Biochemist: The target is a DUF3168 domain-containing protein from Dyadobacter, possibly just one domain of it: MKTALDQDTEIFKLLSVPGITSMISGAIYKEGRPSDSELEDLVINTITTGDGTRQFGVSNVNIYVKDISALIGGKQQFLANTARLITLTNLVKPLLEETDGDDFALWIESTRIVKEPEINQHFINIRIEFQFIN

The starting minibinder is: SRKAAARAELKQARREQKNTLRANYHESVRLLLLSFSSKKAKKQYKAYMARVDAVISVLRKRINEAKAIIAQ

Computed backbone of the complex, before any changes:
């Protein structure tokens, strides 16, 4: 029986390629990144459900980018670095969309931007649905 | 070549498997979650997944045959 950790590992392997690792300032993490990170990190987490012999689940790939500081109306505000988020998303999505694993199938269900105002960052959430095969 | 044909078949069979799993994902999960609280839904889940598994079983045979040829 495969677990959420096995699914995280499959996604980690898919993304741990020079086209990603050389293009981000941080690293790829399973489950969590350092709490004080201001780097461009990818964080993978997974939730599974099943009937004891069959596993379904949702995985998230979260792409973190720190905000840009801008003066708007004379006041400092923190805005999403939209261009950087888009760039990194376009590097990651094809690796997920083109995957055909022997033991799993996955597909992107949705993509959205999430604000983290307490740390002045945004992340792209790529929500992935998956099923373990046999 | 025989290996080139097997690689093409492997790619196609994997794609068909993925498409089958994707097309049935939401109904499978819906019935699974309902099955925890209803005997009717449990029967529906089991019948539904048996139909999906029958399709997947055929695709897995195609995948395994193609992989065996490639490995020769």
């Amino acid at each position: 029986m495969k677990t959420a950790l096995d699914q995280d590992t499959e996604i980690f392997k898919l993304l741990s390629v020079p086209g990603i690792t050389s293009m981000i300032s941080g690293a790829i993490y399973k489950e969590g990144r350092p709490s004080d990170s201001e780097l461009e990190d990818l964080v993978i987490n997974t939730i599974t459900t099943g009937d004891g012999t069959r596993q379904f689940g949702v995985s998230n790939v979260n792409i973190y980018v720190k905000d840009i500081s801008a003066l708007i109306g004379g006041k400092q505000q923190f805005l999403a670095n939209t261009a950087r988020l888009i760039t990194l998303t376009n590097l990651v999505k094809p690796l997920l969309e083109e995957t055909d694993g022997d033991d799993f199938a996955l597909w992107i269900e949705s993509t959205r931007i999430v604000k983290e105002p307490e740390i002045n960052q945004h992340f792209i959430n790529i929500r992935i649905e998956f099923q373990f095969i046999n | 070549s025989r290996k080139a044909a097997a690689r093409a078949e492997l790619k196609q069979a994997r794609r068909e498997q993925k498409n089958t799993l994707r097309a049935n994902y939401h109904e499978s999960v819906r019935l699974l979650l309902l099955s925890f609280s209803s005997k009717k839904a449990k029967k529906q889940y089991k019948a539904y997944m048996a139909r999906v598994d029958a399709v997947i079983s055929v695709l897995r045979k195609r995948i395994n045959e193609a992989k065996a040829i490639i490995a020769q």

Structural biologist: All the structures and binding outcomes we discuss come from computation, not from measurement.

Biochemist: What does Tyr25→Phe do in the binder's first helix?

Structural biologist: It outperforms the starting design in silico and becomes the parent sequence. The ring still lies against the target's Phe56, Trp107 and Glu129, while binder His26 gains contact with Glu129. A hydrogen bond to the backbone of target Gly57 is lost, so perhaps it never repaid the cost of stripping water from the hydroxyl.

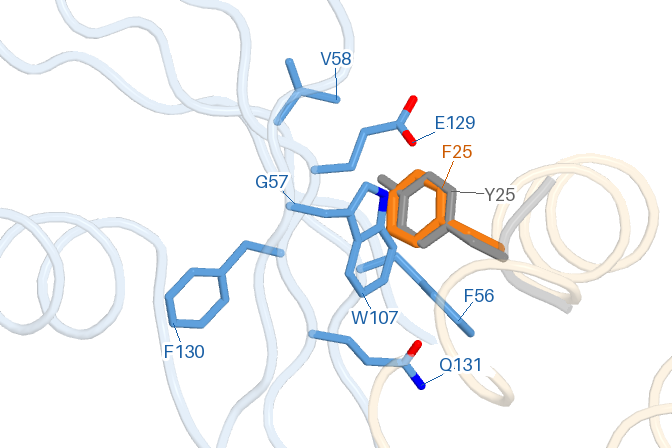
Tyr25→Phe near target Phe56, Gly57, Trp107 and Glu129, with the old side chain gray, the new one orange and target residues blue. The close-ups each come from a single predicted structure, whose polar contacts are dashed; a bond that most other predictions lack is treated as absent in the text.

Biochemist: And Lys18→Trp/Leu21→Gln, in the same helix?

Structural biologist: Predicted binding is far worse, with no reliable placement of the binder. In the parent sequence, Lys18 hydrogen-bonds to the target backbone at Glu97 and Leu106, and Leu21 covers target Trp107 and Ile133. Either a bulky ring replacing the amine or a polar group on that greasy patch could be responsible.

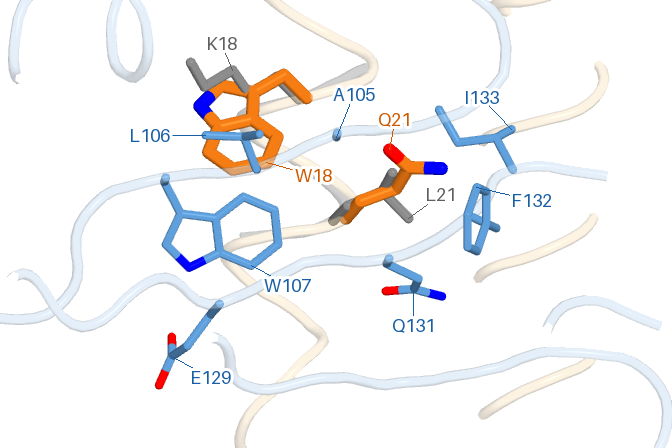
Lys18→Trp/Leu21→Gln laid onto the parent sequence's pose, near target Leu106, Trp107 and Ile133.

Biochemist: How about Leu32→Ile/Asp53→Glu, one in each helix?

Structural biologist: This variant underperforms in silico. Ile32 retains leucine's contacts with target Gly50, Asp51 and Phe56 but gives up Thr49, which binder Leu33 picks up. Glu53 preserves the salt bridge to target Arg54. Altered branching or extra length may spoil the fit, though I can't separate them.

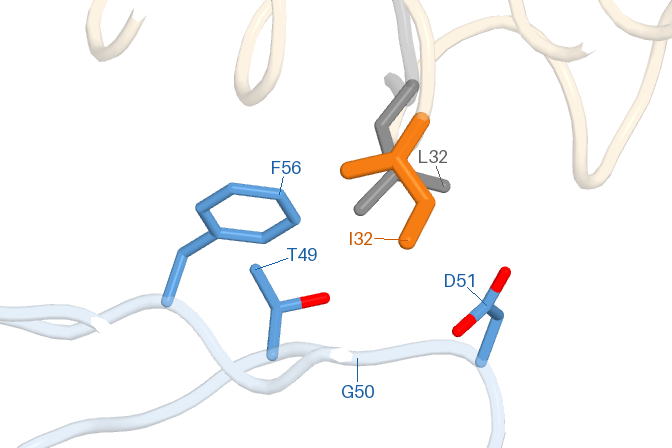
Leu32→Ile beside target Thr49, Gly50, Asp51 and Phe56.

Biochemist: What happens with Arg14→His/Ile63→Tyr?

Structural biologist: It is predicted to bind far worse, and the docking is too uncertain to interpret. Arg14, in the first helix, lies against target Asp100 and forms a salt bridge with Asp102, which Ile63 only grazes from the second. Histidine may serve this acidic loop poorly, or tyrosine at 63 may crowd it.

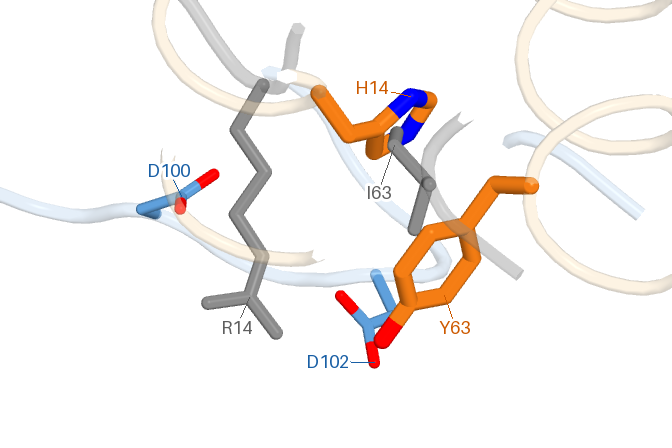
Arg14→His/Ile63→Tyr with target Asp100 and Asp102.

Biochemist: Suppose we take Phe25→Leu/Phe36→Gln, both in the first helix.

Structural biologist: That underperforms by a wide margin in silico. Leu25 keeps the ring's partners and adds target Gln131, while Gln36 loses a faint contact with target Gly50. Nearby contacts rearrange, and binder Arg22 loses its hydrogen bond to the backbone of target Ile108. I suspect the missing ring at 25, but this pair can't establish that.

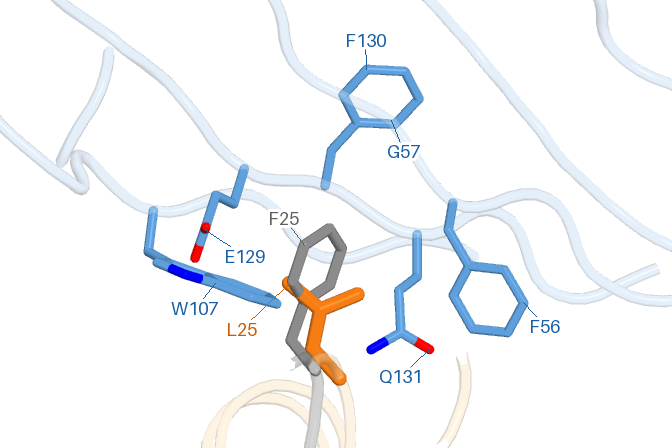
Phe25→Leu among target Phe56, Trp107, Glu129 and Gln131.

Biochemist: What about Phe36→Thr alone?

Structural biologist: Predicted binding is essentially unchanged, and the parent sequence stays. Phenylalanine only brushes target Gly50 and threonine makes no lasting contact, so that ring seems to contribute little.

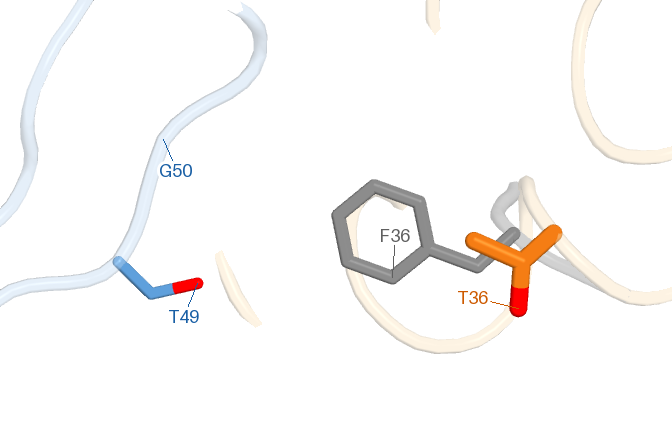
Phe36→Thr near target Thr49 and Gly50.

Biochemist: And a charge reversal in the second helix, Arg60→Glu?

Structural biologist: The variant is predicted to bind worse. Arginine hydrogen-bonds to the backbone of target Asp102 and rests against Ile133, whereas glutamate merely skims Ile133 and Asn134. It cannot donate that bond, and its charge is probably unwelcome beside the acidic loop.

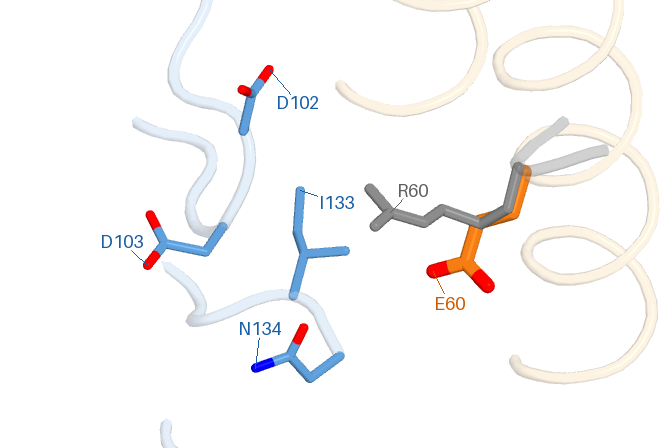
Arg60→Glu near target Asp102, Ile133 and Asn134.

Biochemist: How does Asp53→Val fare in that helix?

Structural biologist: It underperforms in silico. The salt bridge to target Arg54 dwindles to a glancing contact, and binder Leu32 loses touch with target Asp51. This single substitution suggests that the charge pair helps hold this end of the interface.

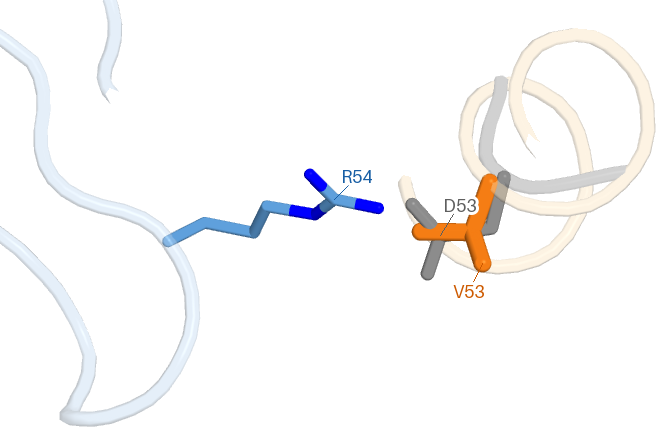
Asp53→Val opposite target Arg54.

Biochemist: Back in the first helix, what does Val29→Glu give?

Structural biologist: Much worse predicted binding. Valine sits against target Phe56, but glutamate finds no stable partner, and binder His26 loses its close fit against target Glu129. A carboxylate is costly to bury and likely a poor neighbor for that aromatic ring.

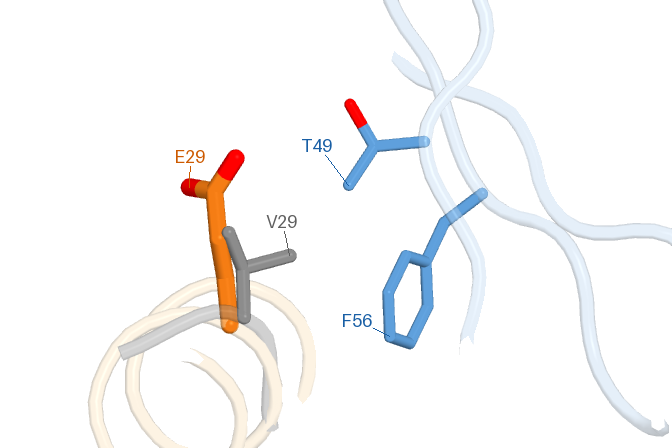
Val29→Glu near target Thr49 and Phe56.

Biochemist: Consider Leu21→His/Lys67→Glu.

Structural biologist: In silico, it underperforms severely. His21 keeps target Trp107, trades Ile133 for Ala105 and hydrogen-bonds to Gln131. In the second helix, Glu67 abandons lysine's salt bridge to target Asp102, and binder Arg14 loses its bridge there too. The new hydrogen bond apparently can't compensate, though either substitution could carry the penalty.

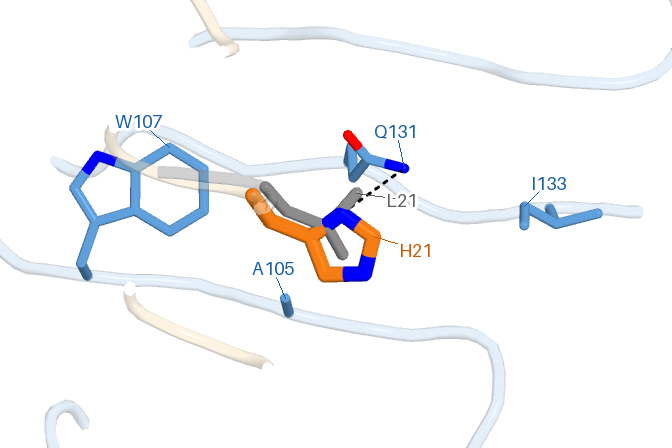
Leu21→His with target Ala105, Trp107, Gln131 and Ile133.

Biochemist: What of Glu16→Met/Phe25→Tyr, in the first helix?

Structural biologist: It is predicted to bind worse. Neither residue at 16 engages the target. Tyr25 restores the hydrogen bond to target Gly57, while binder His26 fits less closely against target Glu129. That mirrors the first variant and points to the hydroxyl, although methionine could have an indirect effect.

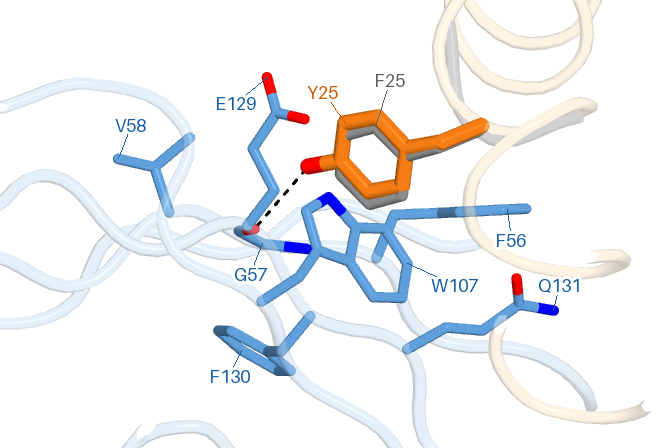
Phe25→Tyr beside target Phe56, Gly57, Trp107 and Glu129.

Biochemist: And Phe36→Tyr/Asp53→Gly?

Structural biologist: This pair underperforms in silico. Tyr36 remains at the fringe of target Gly50, as phenylalanine was. Gly53 cannot form the salt bridge to target Arg54, and binder Leu32 again loses target Asp51. The resemblance to Asp53→Val implicates position 53, where glycine may also loosen the helix.

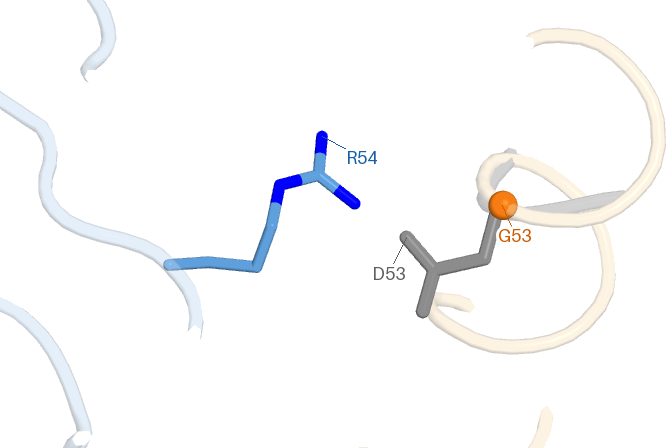
Asp53→Gly facing target Arg54.

Biochemist: What comes of Arg14→Tyr/Phe36→Arg?

Structural biologist: It is predicted to bind better, and both substitutions enter the parent sequence. Tyr14 lies along target Asp100, Gly101 and Asp102, replacing the salt bridge to Asp102 with a hydrogen bond. Arg36 hydrogen-bonds to target Thr49 and the backbone of Gly50, which phenylalanine's side chain could not do.

Elsewhere in the binder, Gln17 gains a bond to the backbone of target Gly101, Arg60 swaps its backbone bond to Asp102 for a salt bridge, and Lys18 slips off Trp107. Both ends of the interface plausibly benefit, but I can't assign the gain to either substitution.

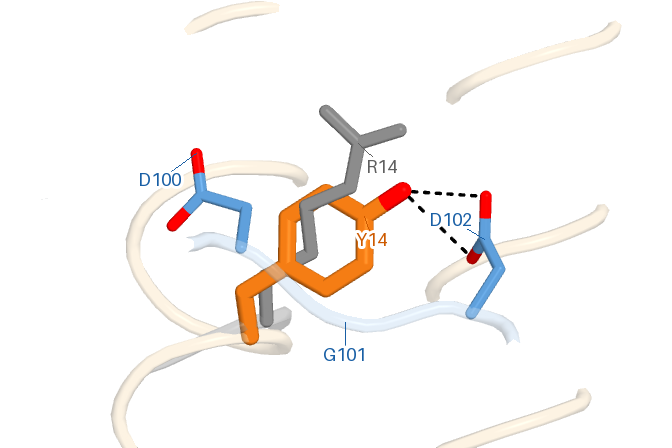
Arg14→Tyr along target Asp100, Gly101 and Asp102.

Biochemist: On that background, how is Phe25→Ile/Asp53→Gln?

Structural biologist: It is predicted to bind much worse. Ile25 reaches target Phe56 and Trp107 but no longer Glu129, and neutral Gln53 lets go of target Arg54. Binder Leu32 and Met49 also shed contacts, so the two changes may unsettle a broad area.

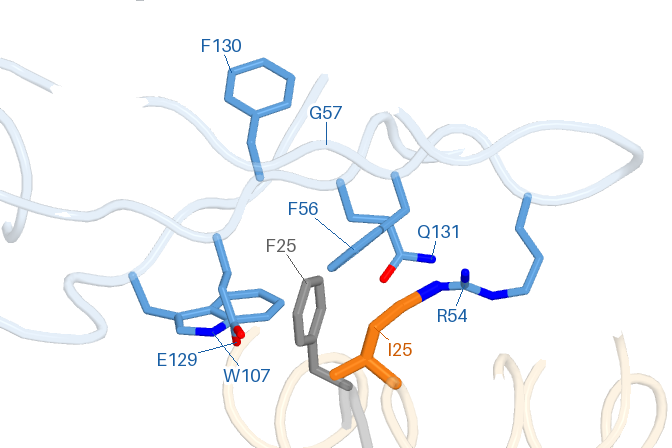
Phe25→Ile near target Phe56, Trp107 and Glu129.

Biochemist: What about Lys67→Val, late in the second helix?

Structural biologist: Valine underperforms lysine in silico. Short and uncharged, it loses the salt bridge to target Asp102. Binder Tyr14 also lies less snugly against Asp102, and Gln17 loses its bond to target Gly101, suggesting that lysine helps organize the contacts around this loop.

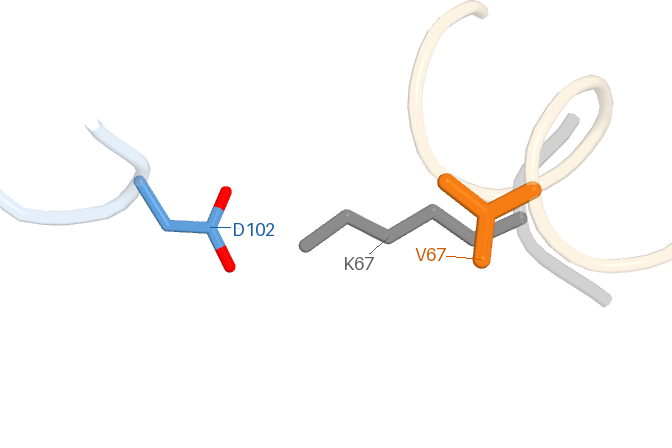
Lys67→Val opposite target Asp102.

Biochemist: And Ser28→His/Asp53→Lys?

Structural biologist: Predicted binding is worse. His28, in the first helix, keeps serine's contact with target Phe56 and adds a hydrogen bond to Gln131. Lys53 loses the salt bridge to target Arg54 and may repel it, while binder Leu32 and Arg36 both lose target Thr49. Any benefit from histidine could be masked by the charge reversal.

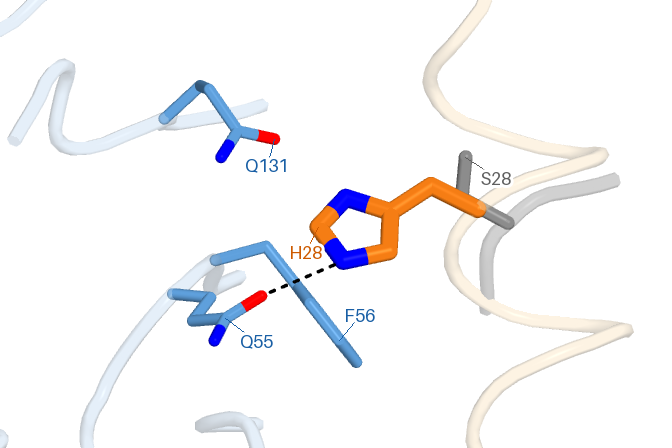
Ser28→His beside target Phe56 and Gln131.

Biochemist: How does Phe25→Leu do by itself?

Structural biologist: It underperforms heavily in silico. Leucine still meets target Phe56, Trp107 and Glu129, and the only loss is binder Tyr45's hydrogen bond to target Asp51. The contacts hardly explain so large a drop. My inference is that a flat ring fits between the target's aromatic residues better than a branched chain.

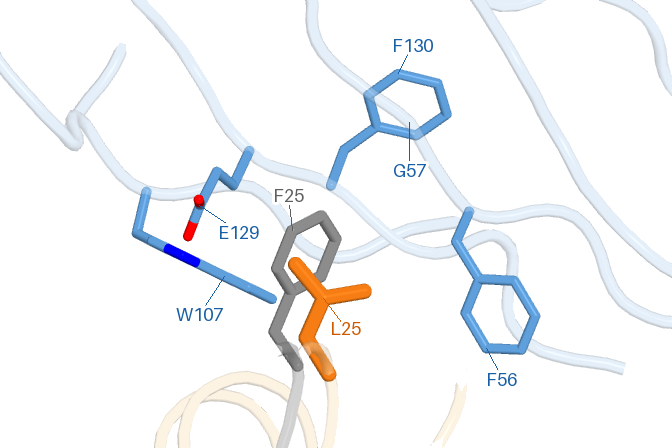
Phe25→Leu among target Phe56, Trp107 and Glu129.

Biochemist: And Arg36→Glu?

Structural biologist: That is predicted to bind worse. The hydrogen bonds to target Thr49 and Gly50 both vanish, and nothing replaces them. Glutamate is shorter, cannot donate such bonds and may be repelled by nearby target Asp51.

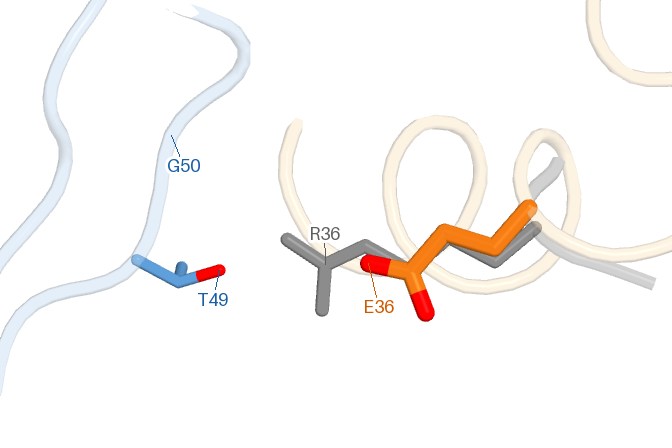
Arg36→Glu near target Thr49 and Gly50.

Biochemist: Which design comes out best overall?

Structural biologist: The one carrying Arg14→Tyr/Tyr25→Phe/Phe36→Arg, which is predicted to bind far better than the start, with a confidently modelled interface: SRKAAARAELKQAYREQKNTLRANFHESVRLLLLSRSSKKAKKQYKAYMARVDAVISVLRKRINEAKAIIAQ

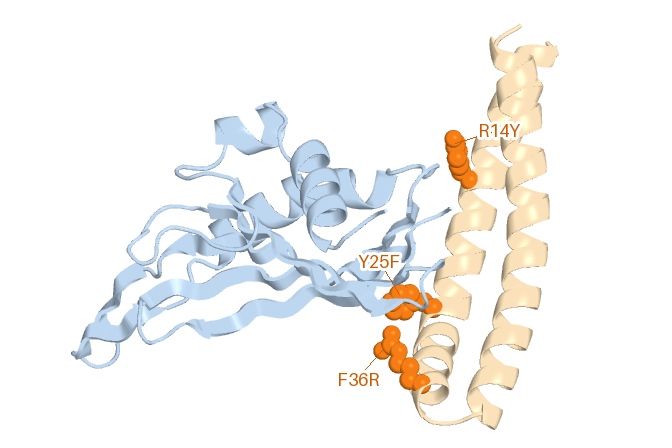
The final complex, with the target pale blue, the binder pale orange and side chains that differ from the start as orange spheres.

Biochemist: So what does this target want from a binder?

Structural biologist: The predictions favor a nonpolar center against the target's strands at Phe56 and Trp107, with phenylalanine at binder position 25 and valine at 29. Leu21, Leu32 and Lys18, which bonds to the target backbone, also look worth keeping, though they change only in paired substitutions.

Around that center, the predictions favor complementary polar groups. The target's acidic loop at Asp102 suits the binder's positive Arg60 and Lys67, and target Arg54 suits binder Asp53. Tyr14 along that loop and Arg36 donating hydrogen bonds to target Thr49 and Gly50 are favored as a pair.

They argue against aliphatic side chains or a tyrosine hydroxyl at binder position 25, acids at 29, 36 or 60, and removing the charge at 53 or 67. An extra hydrogen bond is no guarantee of better predicted binding, especially if it comes at the expense of nonpolar fit or a salt bridge.